The target is a ketosteroid isomerase-like enzyme from Cyanophyceae.

Target sequence: MNPDEAAIRQVLNRWAEATREGRQDDVLAHHQDDLVIFDVLSPLRYTSAAQYRASWESWQPDARGAVLFALQDLAVEAGADVGYAFGLLQCGGTLPDGQMFSDMVRITFGLRKRDGRWKVAHQHVSRPIDRG

Starting nanobody, numbered sequentially along the chain: QVQLVESGGGLVQAGGSLRLSCGASGTIFNIVRRGWYRQASGKQRELVASIDDDGAAIYADSVKGRFTISRDNAKNTVYLQMNSLKPEDTAVYYCKARVLFRYATVDYWGQGTQVTVSS

All structures and outcomes reported here are computed predictions, plausible but not confirmed by measurement.

## Variant 1: Y103V

Y103V is far inferior to the starting design by the score and is discarded. Binder Tyr103, in CDR3, hydrogen-bonds to target Tyr52 and lies against Phe69, Leu89, Val105 and Val125, while its backbone bonds to target Arg127. With valine, the binder cannot be placed reliably. A short, branched side chain probably fails to reach far enough into this pocket.

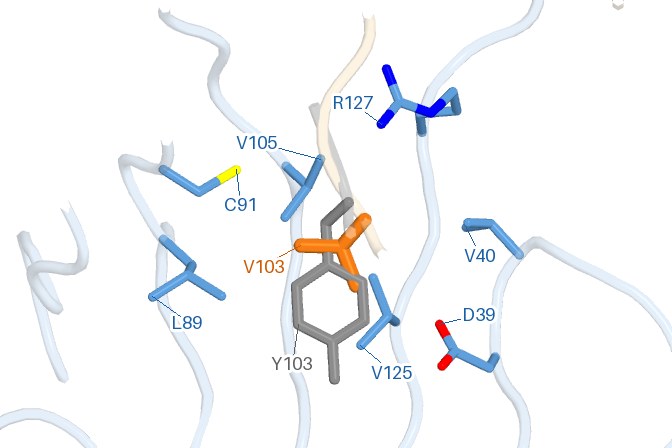
Y103V, with the old side chain in gray, the new one in orange and target residues, including Asp39, Leu89 and Val125, in blue. Only one of the repeated predictions is pictured each time, with dashes for its possible hydrogen bonds; some don't hold up in repeat predictions, and the text doesn't count them.

## Variant 2: N30Q + Y108H

By the score, N30Q + Y108H is inferior, so the starting design stands. Binder Asn30 in CDR1 rests against target Leu41, and binder Tyr108 in CDR3 only grazes target Leu95. The variant yields no dependable model of the complex, and the loss cannot be assigned to either mutation.

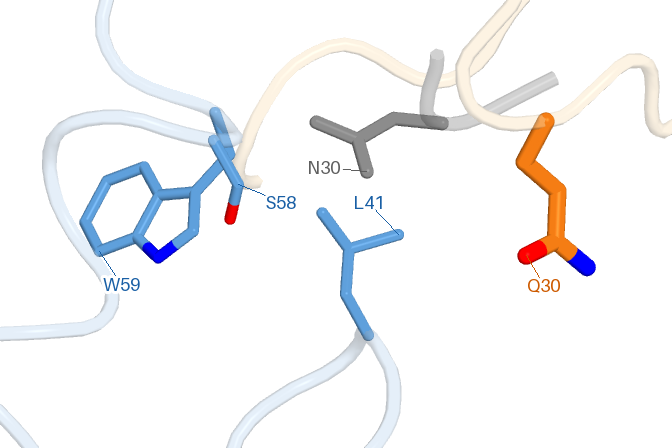
N30Q beside target Leu41, Ser58 and Trp59.

## Variant 3: T105A

T105A is superior by the score and becomes the running best. Binder Thr105 hydrogen-bonds to Asp103, on a target strand, through both its backbone and its side chain. Alanine keeps only the backbone bond. The hydroxyl thus appears dispensable, although the contacts do not explain why removing it helps.

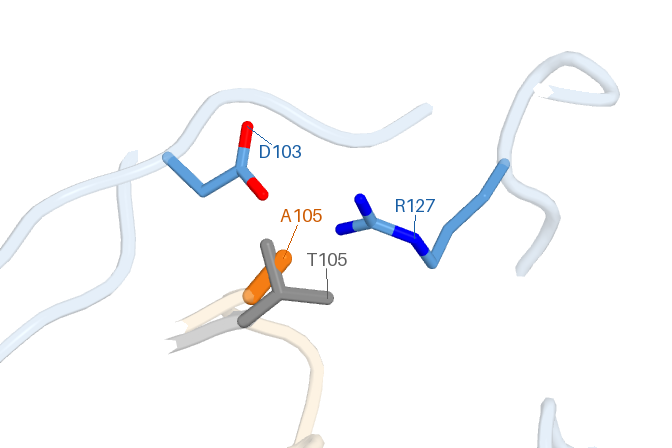
T105A with target Asp103 and Arg127.

## Variant 4: F29V + V106A

The pair F29V + V106A proves far inferior by the score and is dropped. Binder Phe29 in CDR1 brushes target Ser58, while binder Val106 in CDR3 sits against target Phe101. Once both are shortened, no trustworthy arrangement emerges. Reduced nonpolar contact with the target ring is a plausible cause, but neither mutation is tested alone.

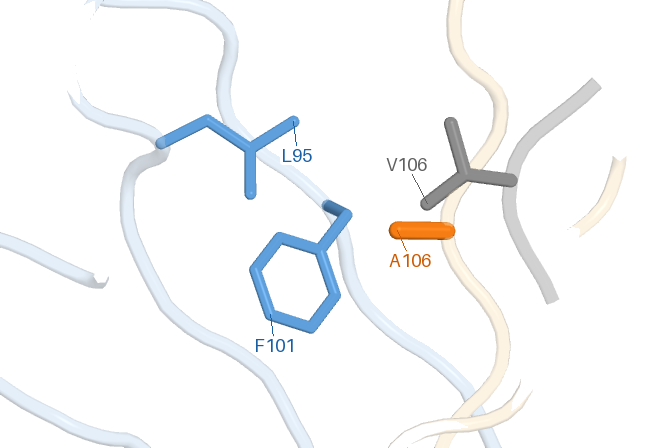
V106A near target Leu95 and Phe101.

## Variant 5: A104S + V106E

A104S + V106E is far inferior to the running best by the score and is not kept. Binder Ala104 contacts target Cys91 and Phe101, and binder Val106 meets the same phenylalanine. The mutated binder has no well-defined position on the target. A hydroxyl and a carboxylate are both costly to remove from water, so either may suit this nonpolar strand surface poorly.

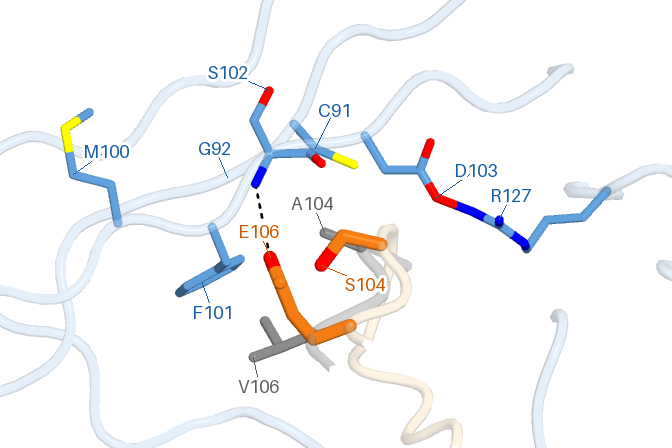
A104S + V106E among target residues including Cys91, Phe101 and Asp103.

## Variant 6: V99K

With V99K, the design is inferior by the score, and the running best is unchanged. Neither valine nor lysine at this CDR3 position holds a steady contact, but the interface shifts elsewhere. Binder Phe101 leaves target Leu95 and Phe101 for Trp59 and Gln60, binder Arg102 gains target Asp39, and binder Ile58 loses target Arg131. The penalty may come from rearranging the loop without giving the new charge a partner.

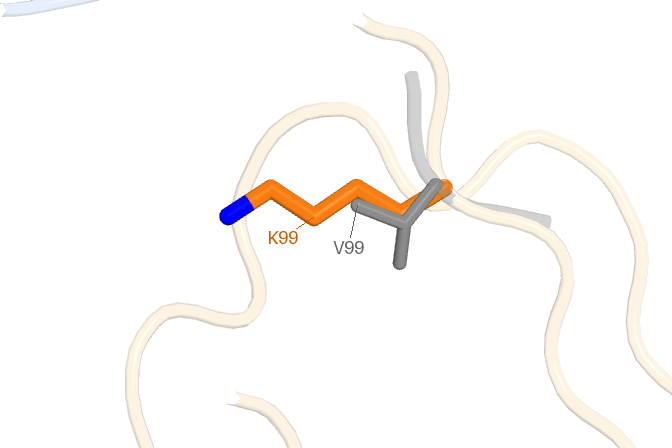
V99K, with no target residue near enough to be drawn.

## Variant 7: F29R + F101I

F29R + F101I is superior by the score, and both mutations are carried forward. Binder Arg29 turns a marginal contact with target Ser58 into a hydrogen bond to its backbone. Binder Ile101 stays against target Phe101 and exchanges Leu95 for Pro61. Nearby, binder Arg102 moves from target Trp59 to Val67, and binder Tyr103 gains a hydrogen bond to target Asp39. The added polar bonds or the adjusted fit of CDR3 could be responsible, and the two mutations cannot be credited separately.

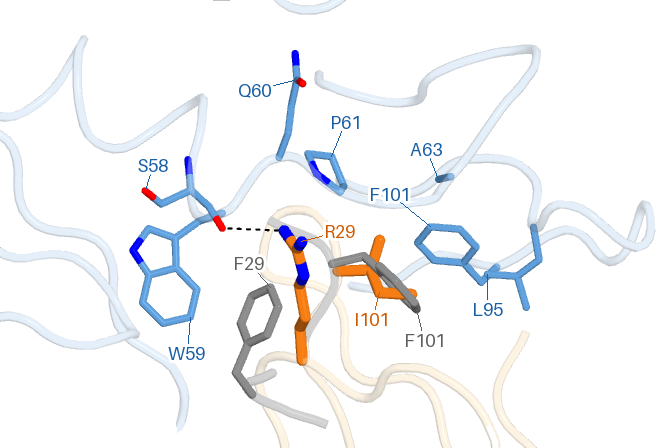
F29R + F101I with target residues including Ser58, Pro61, Leu95 and Phe101.

## Variant 8: I58Y

Superior by the score, I58Y joins the running best. Isoleucine and tyrosine at this CDR2 position both lie against Arg131, near the target's C-terminus, and binder framework residue Leu47 now reaches that arginine too. An aromatic ring probably offers the long side chain and its flat guanidinium group a broader surface to rest on.

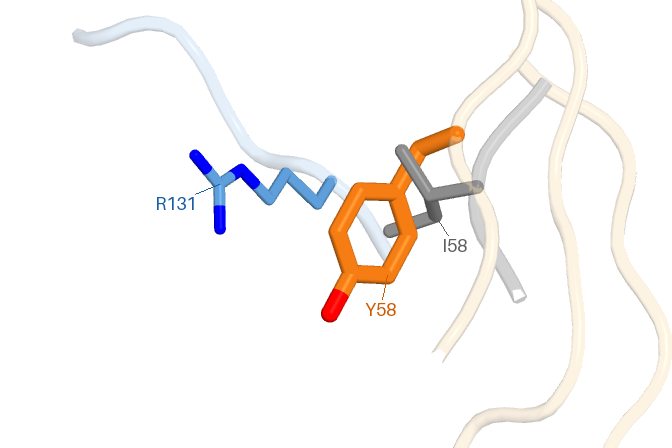
I58Y next to target Arg131.

## Variant 9: Y103K

Y103K is about level with the running best by the score and is not adopted here. Binder Tyr103 hydrogen-bonds to target Asp39 and Tyr52. Lysine instead forms a salt bridge with Asp39 and gives up Tyr52 and Val105, while retaining target Val40, Phe69, Leu89 and Val125 and the backbone bond to Arg127. Unlike valine, it seems long enough to line the nonpolar wall and still bring a polar tip to a partner.

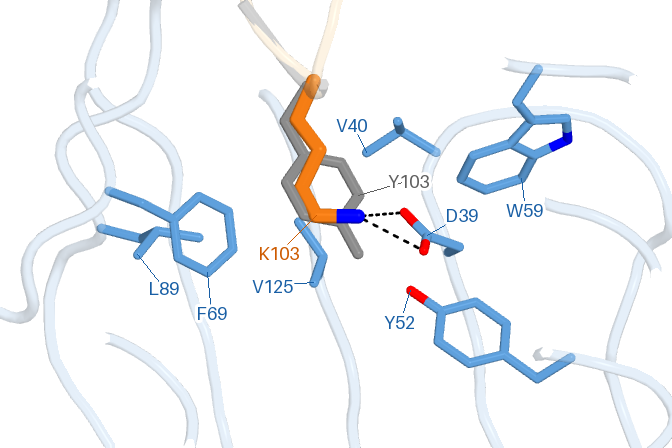
Y103K among target residues including Asp39, Tyr52, Phe69 and Leu89.

## Variant 10: R102K + A104L

By the score, R102K + A104L is far inferior, and it is set aside. In the running best, binder Arg102 touches target Pro61, and binder Ala104 fits against target Cys91 and Phe101. The variant cannot be positioned with confidence. Leucine may be too bulky for the space that the alanine methyl occupies, although a contribution from R102K cannot be excluded.

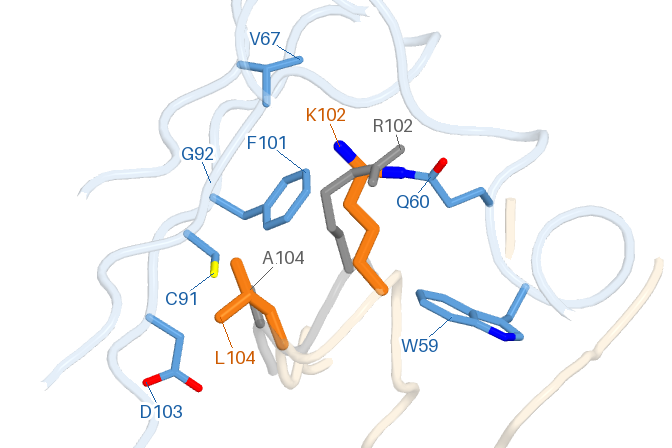
R102K + A104L with target residues including Trp59, Val67, Cys91 and Phe101.

## Variant 11: Y58W

Y58W leaves the score essentially unchanged, so the binder keeps Tyr58. Tryptophan lies against target Arg131 just as tyrosine does. A single ring apparently supplies as much surface as this contact can use.

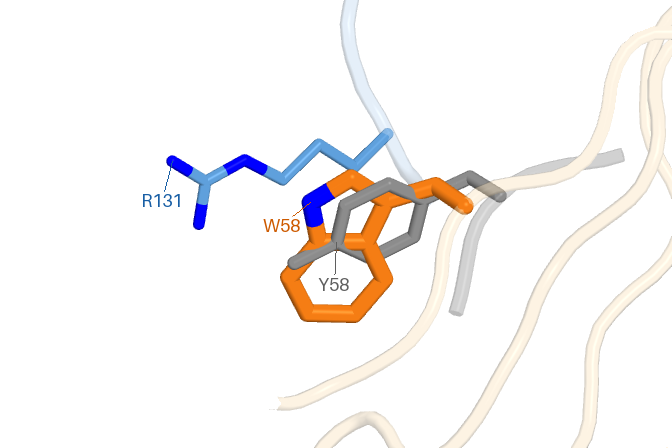
Y58W beside target Arg131.

## Variant 12: V99K + Y103K

Together, V99K + Y103K are superior by the score and enter the running best. Binder Lys99 forms a salt bridge with target Asp62, where valine had no steady partner. Binder Lys103 again replaces the tyrosine's side-chain hydrogen bonds with a salt bridge to target Asp39 and keeps most of the pocket contacts. Binder Ile101 and Arg102 both lose target Pro61.

Because Y103K alone is neutral on the same background, the gain seems to require Lys99. Yet V99K is inferior in the earlier design, where it does not engage target Asp62. Its value probably depends on how the surrounding residues position the loop.

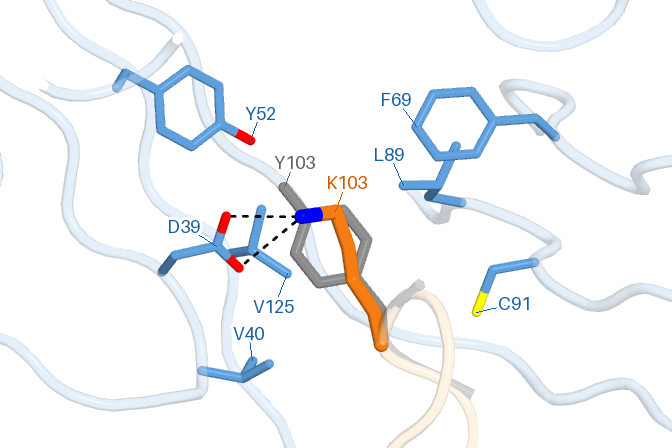
Y103K, one mutation of the pair, with target residues including Asp39, Val40, Phe69 and Val125.

## Variant 13: R98Y + Y108E

R98Y + Y108E is far inferior by the score and is rejected. Binder Arg98 in CDR3 forms a salt bridge with target Asp130, despite lying near the similarly charged Arg127. Tyrosine hydrogen-bonds to Arg127 but forfeits the bridge, and binder Glu108 loses the faint contact with target Leu95. Binder Gln1, Asn30 and Leu47 also part from target Asp97, Leu41 and Arg131, respectively. The missing charge pair is a likely cause, though either mutation could drive these wider losses.

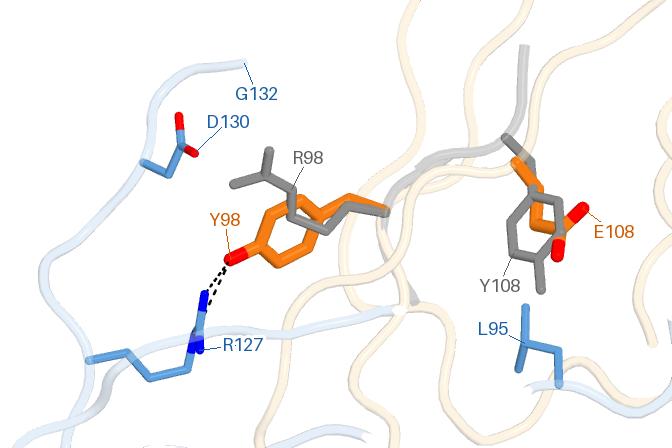
R98Y + Y108E with target Leu95, Arg127, Asp130 and Gly132.

## Variant 14: R33S

The single mutation R33S is inferior by the score, and arginine stays. Binder Arg33 in CDR1 hydrogen-bonds to the backbone of target Asp130 and lies along Arg131, whereas serine makes no lasting contact. Binder Tyr37 and Leu47 also lose their hold on the target's last residues. The long arginine therefore appears to help keep this tail against the nanobody framework.

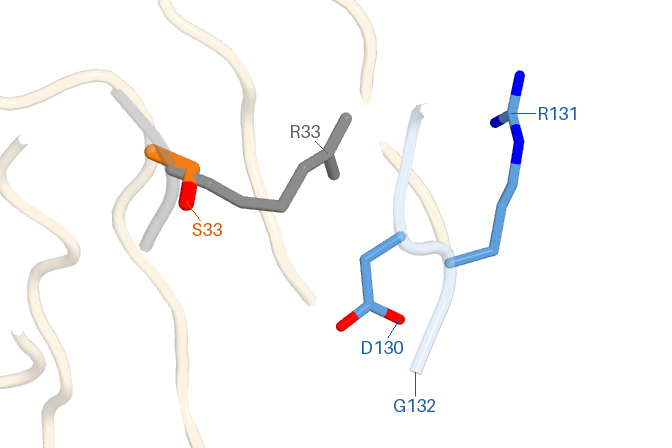
R33S near target Asp130, Arg131 and Gly132.

## Variant 15: R102F

The score places R102F roughly on a par with the running best, which is retained. Binder Arg102 touches target Val67. Phenylalanine keeps that contact and adds target Trp59 and Ala63, while binder Lys103 gains a hydrogen bond to target Tyr52. The contacts do not explain why these additions bring no benefit.

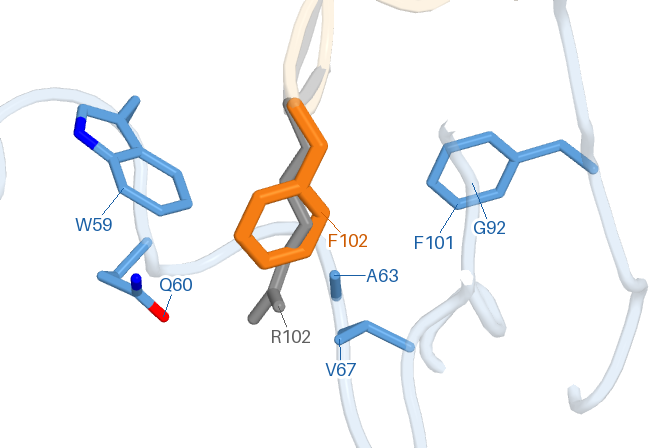
R102F with target residues including Trp59, Ala63 and Val67.

## Variant 16: S50T + Y58F

S50T + Y58F is comparable to the running best by the score and is not taken forward. In CDR2, Thr50 loses the hydrogen bond that serine makes to the backbone of target Arg131, while binder Phe58 preserves the ring contact with that residue. Binder Arg33 gains a salt bridge to target Asp130 and a bond to the backbone of Gly132, but binder Tyr37, Leu47 and Lys96 lose that glycine. The tail seems to settle differently, with gains offsetting losses.

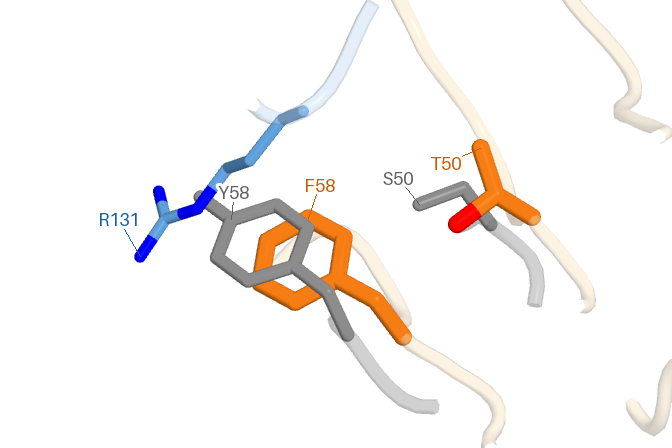
S50T + Y58F around target Arg131.

## Variant 17: L100R + R102F

By the score, L100R + R102F is inferior, and the running best stands. Binder Leu100 lies against target Val40, Leu41 and Arg127. Arginine keeps these contacts and adds a salt bridge to target Asp103, but brings its positive charge close to Arg127. Binder Phe102 still touches target Val67. Binder Arg29 and Lys103 gain hydrogen bonds to target Gln60 and Tyr52, respectively, yet Lys103 loses its backbone bond to target Arg127, and binder Tyr37 loses target Gly132. Since R102F alone is neutral, L100R is the likelier cause, perhaps through charge repulsion.

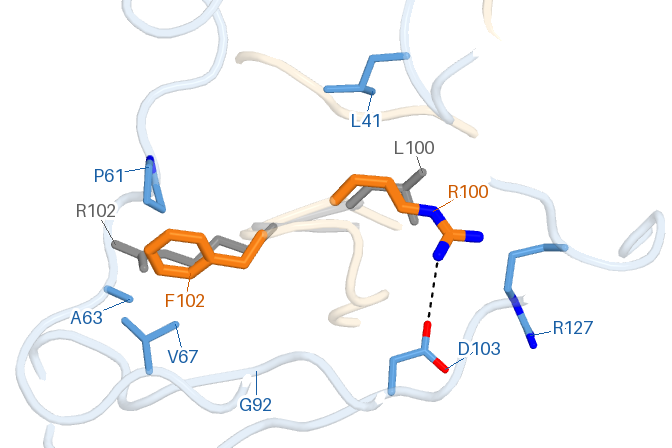
L100R + R102F with target residues including Leu41, Val67, Asp103 and Arg127.

## The resulting design and the target's preferences

The overall best is variant 12, which carries F29R + I58Y + V99K + F101I + Y103K + T105A. It is far superior to the starting design by the score, and its interface is predicted with confidence.

Final sequence: QVQLVESGGGLVQAGGSLRLSCGASGTIRNIVRRGWYRQASGKQRELVASIDDDGAAYYADSVKGRFTISRDNAKNTVYLQMNSLKPEDTAVYYCKARKLIRKAAVDYWGQGTQVTVSS

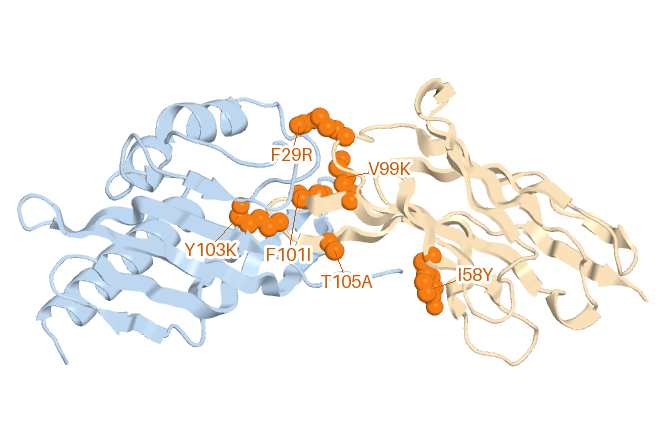
The whole final complex, with the target in pale blue, the binder in pale orange and the side chains that differ from the start as orange spheres.

The predictions favor an interface centered on CDR3. Binder position 103 calls for a long side chain with a polar end, lysine or tyrosine, that runs past target Phe69, Leu89 and Val125 to Asp39. Around it, nonpolar residues are preferred: binder Leu100 against target Val40 and Leu41, and binder Ile101, Ala104 and Val106 around target Phe101. Alanine suffices at binder position 105, where the backbone makes the bond. Positive charge is favored where it meets an acid, as binder Arg98 does with target Asp130 and, in the final loop, binder Lys99 does with target Asp62.

A second contact area holds the target's C-terminal tail. Here the predictions favor binder Arg33 and an aromatic ring at position 58 against target Arg131. The choice of ring matters little, and binder position 102 is similarly tolerant of arginine or phenylalanine.

The predictions argue against shortening binder residues 103 or 33, and against a lysine at 99 that finds no partner. With less certainty, because the evidence comes from paired mutations, they also disfavor arginine at 100, replacing Arg98, a larger or polar residue at 104, and a smaller or charged one at 106.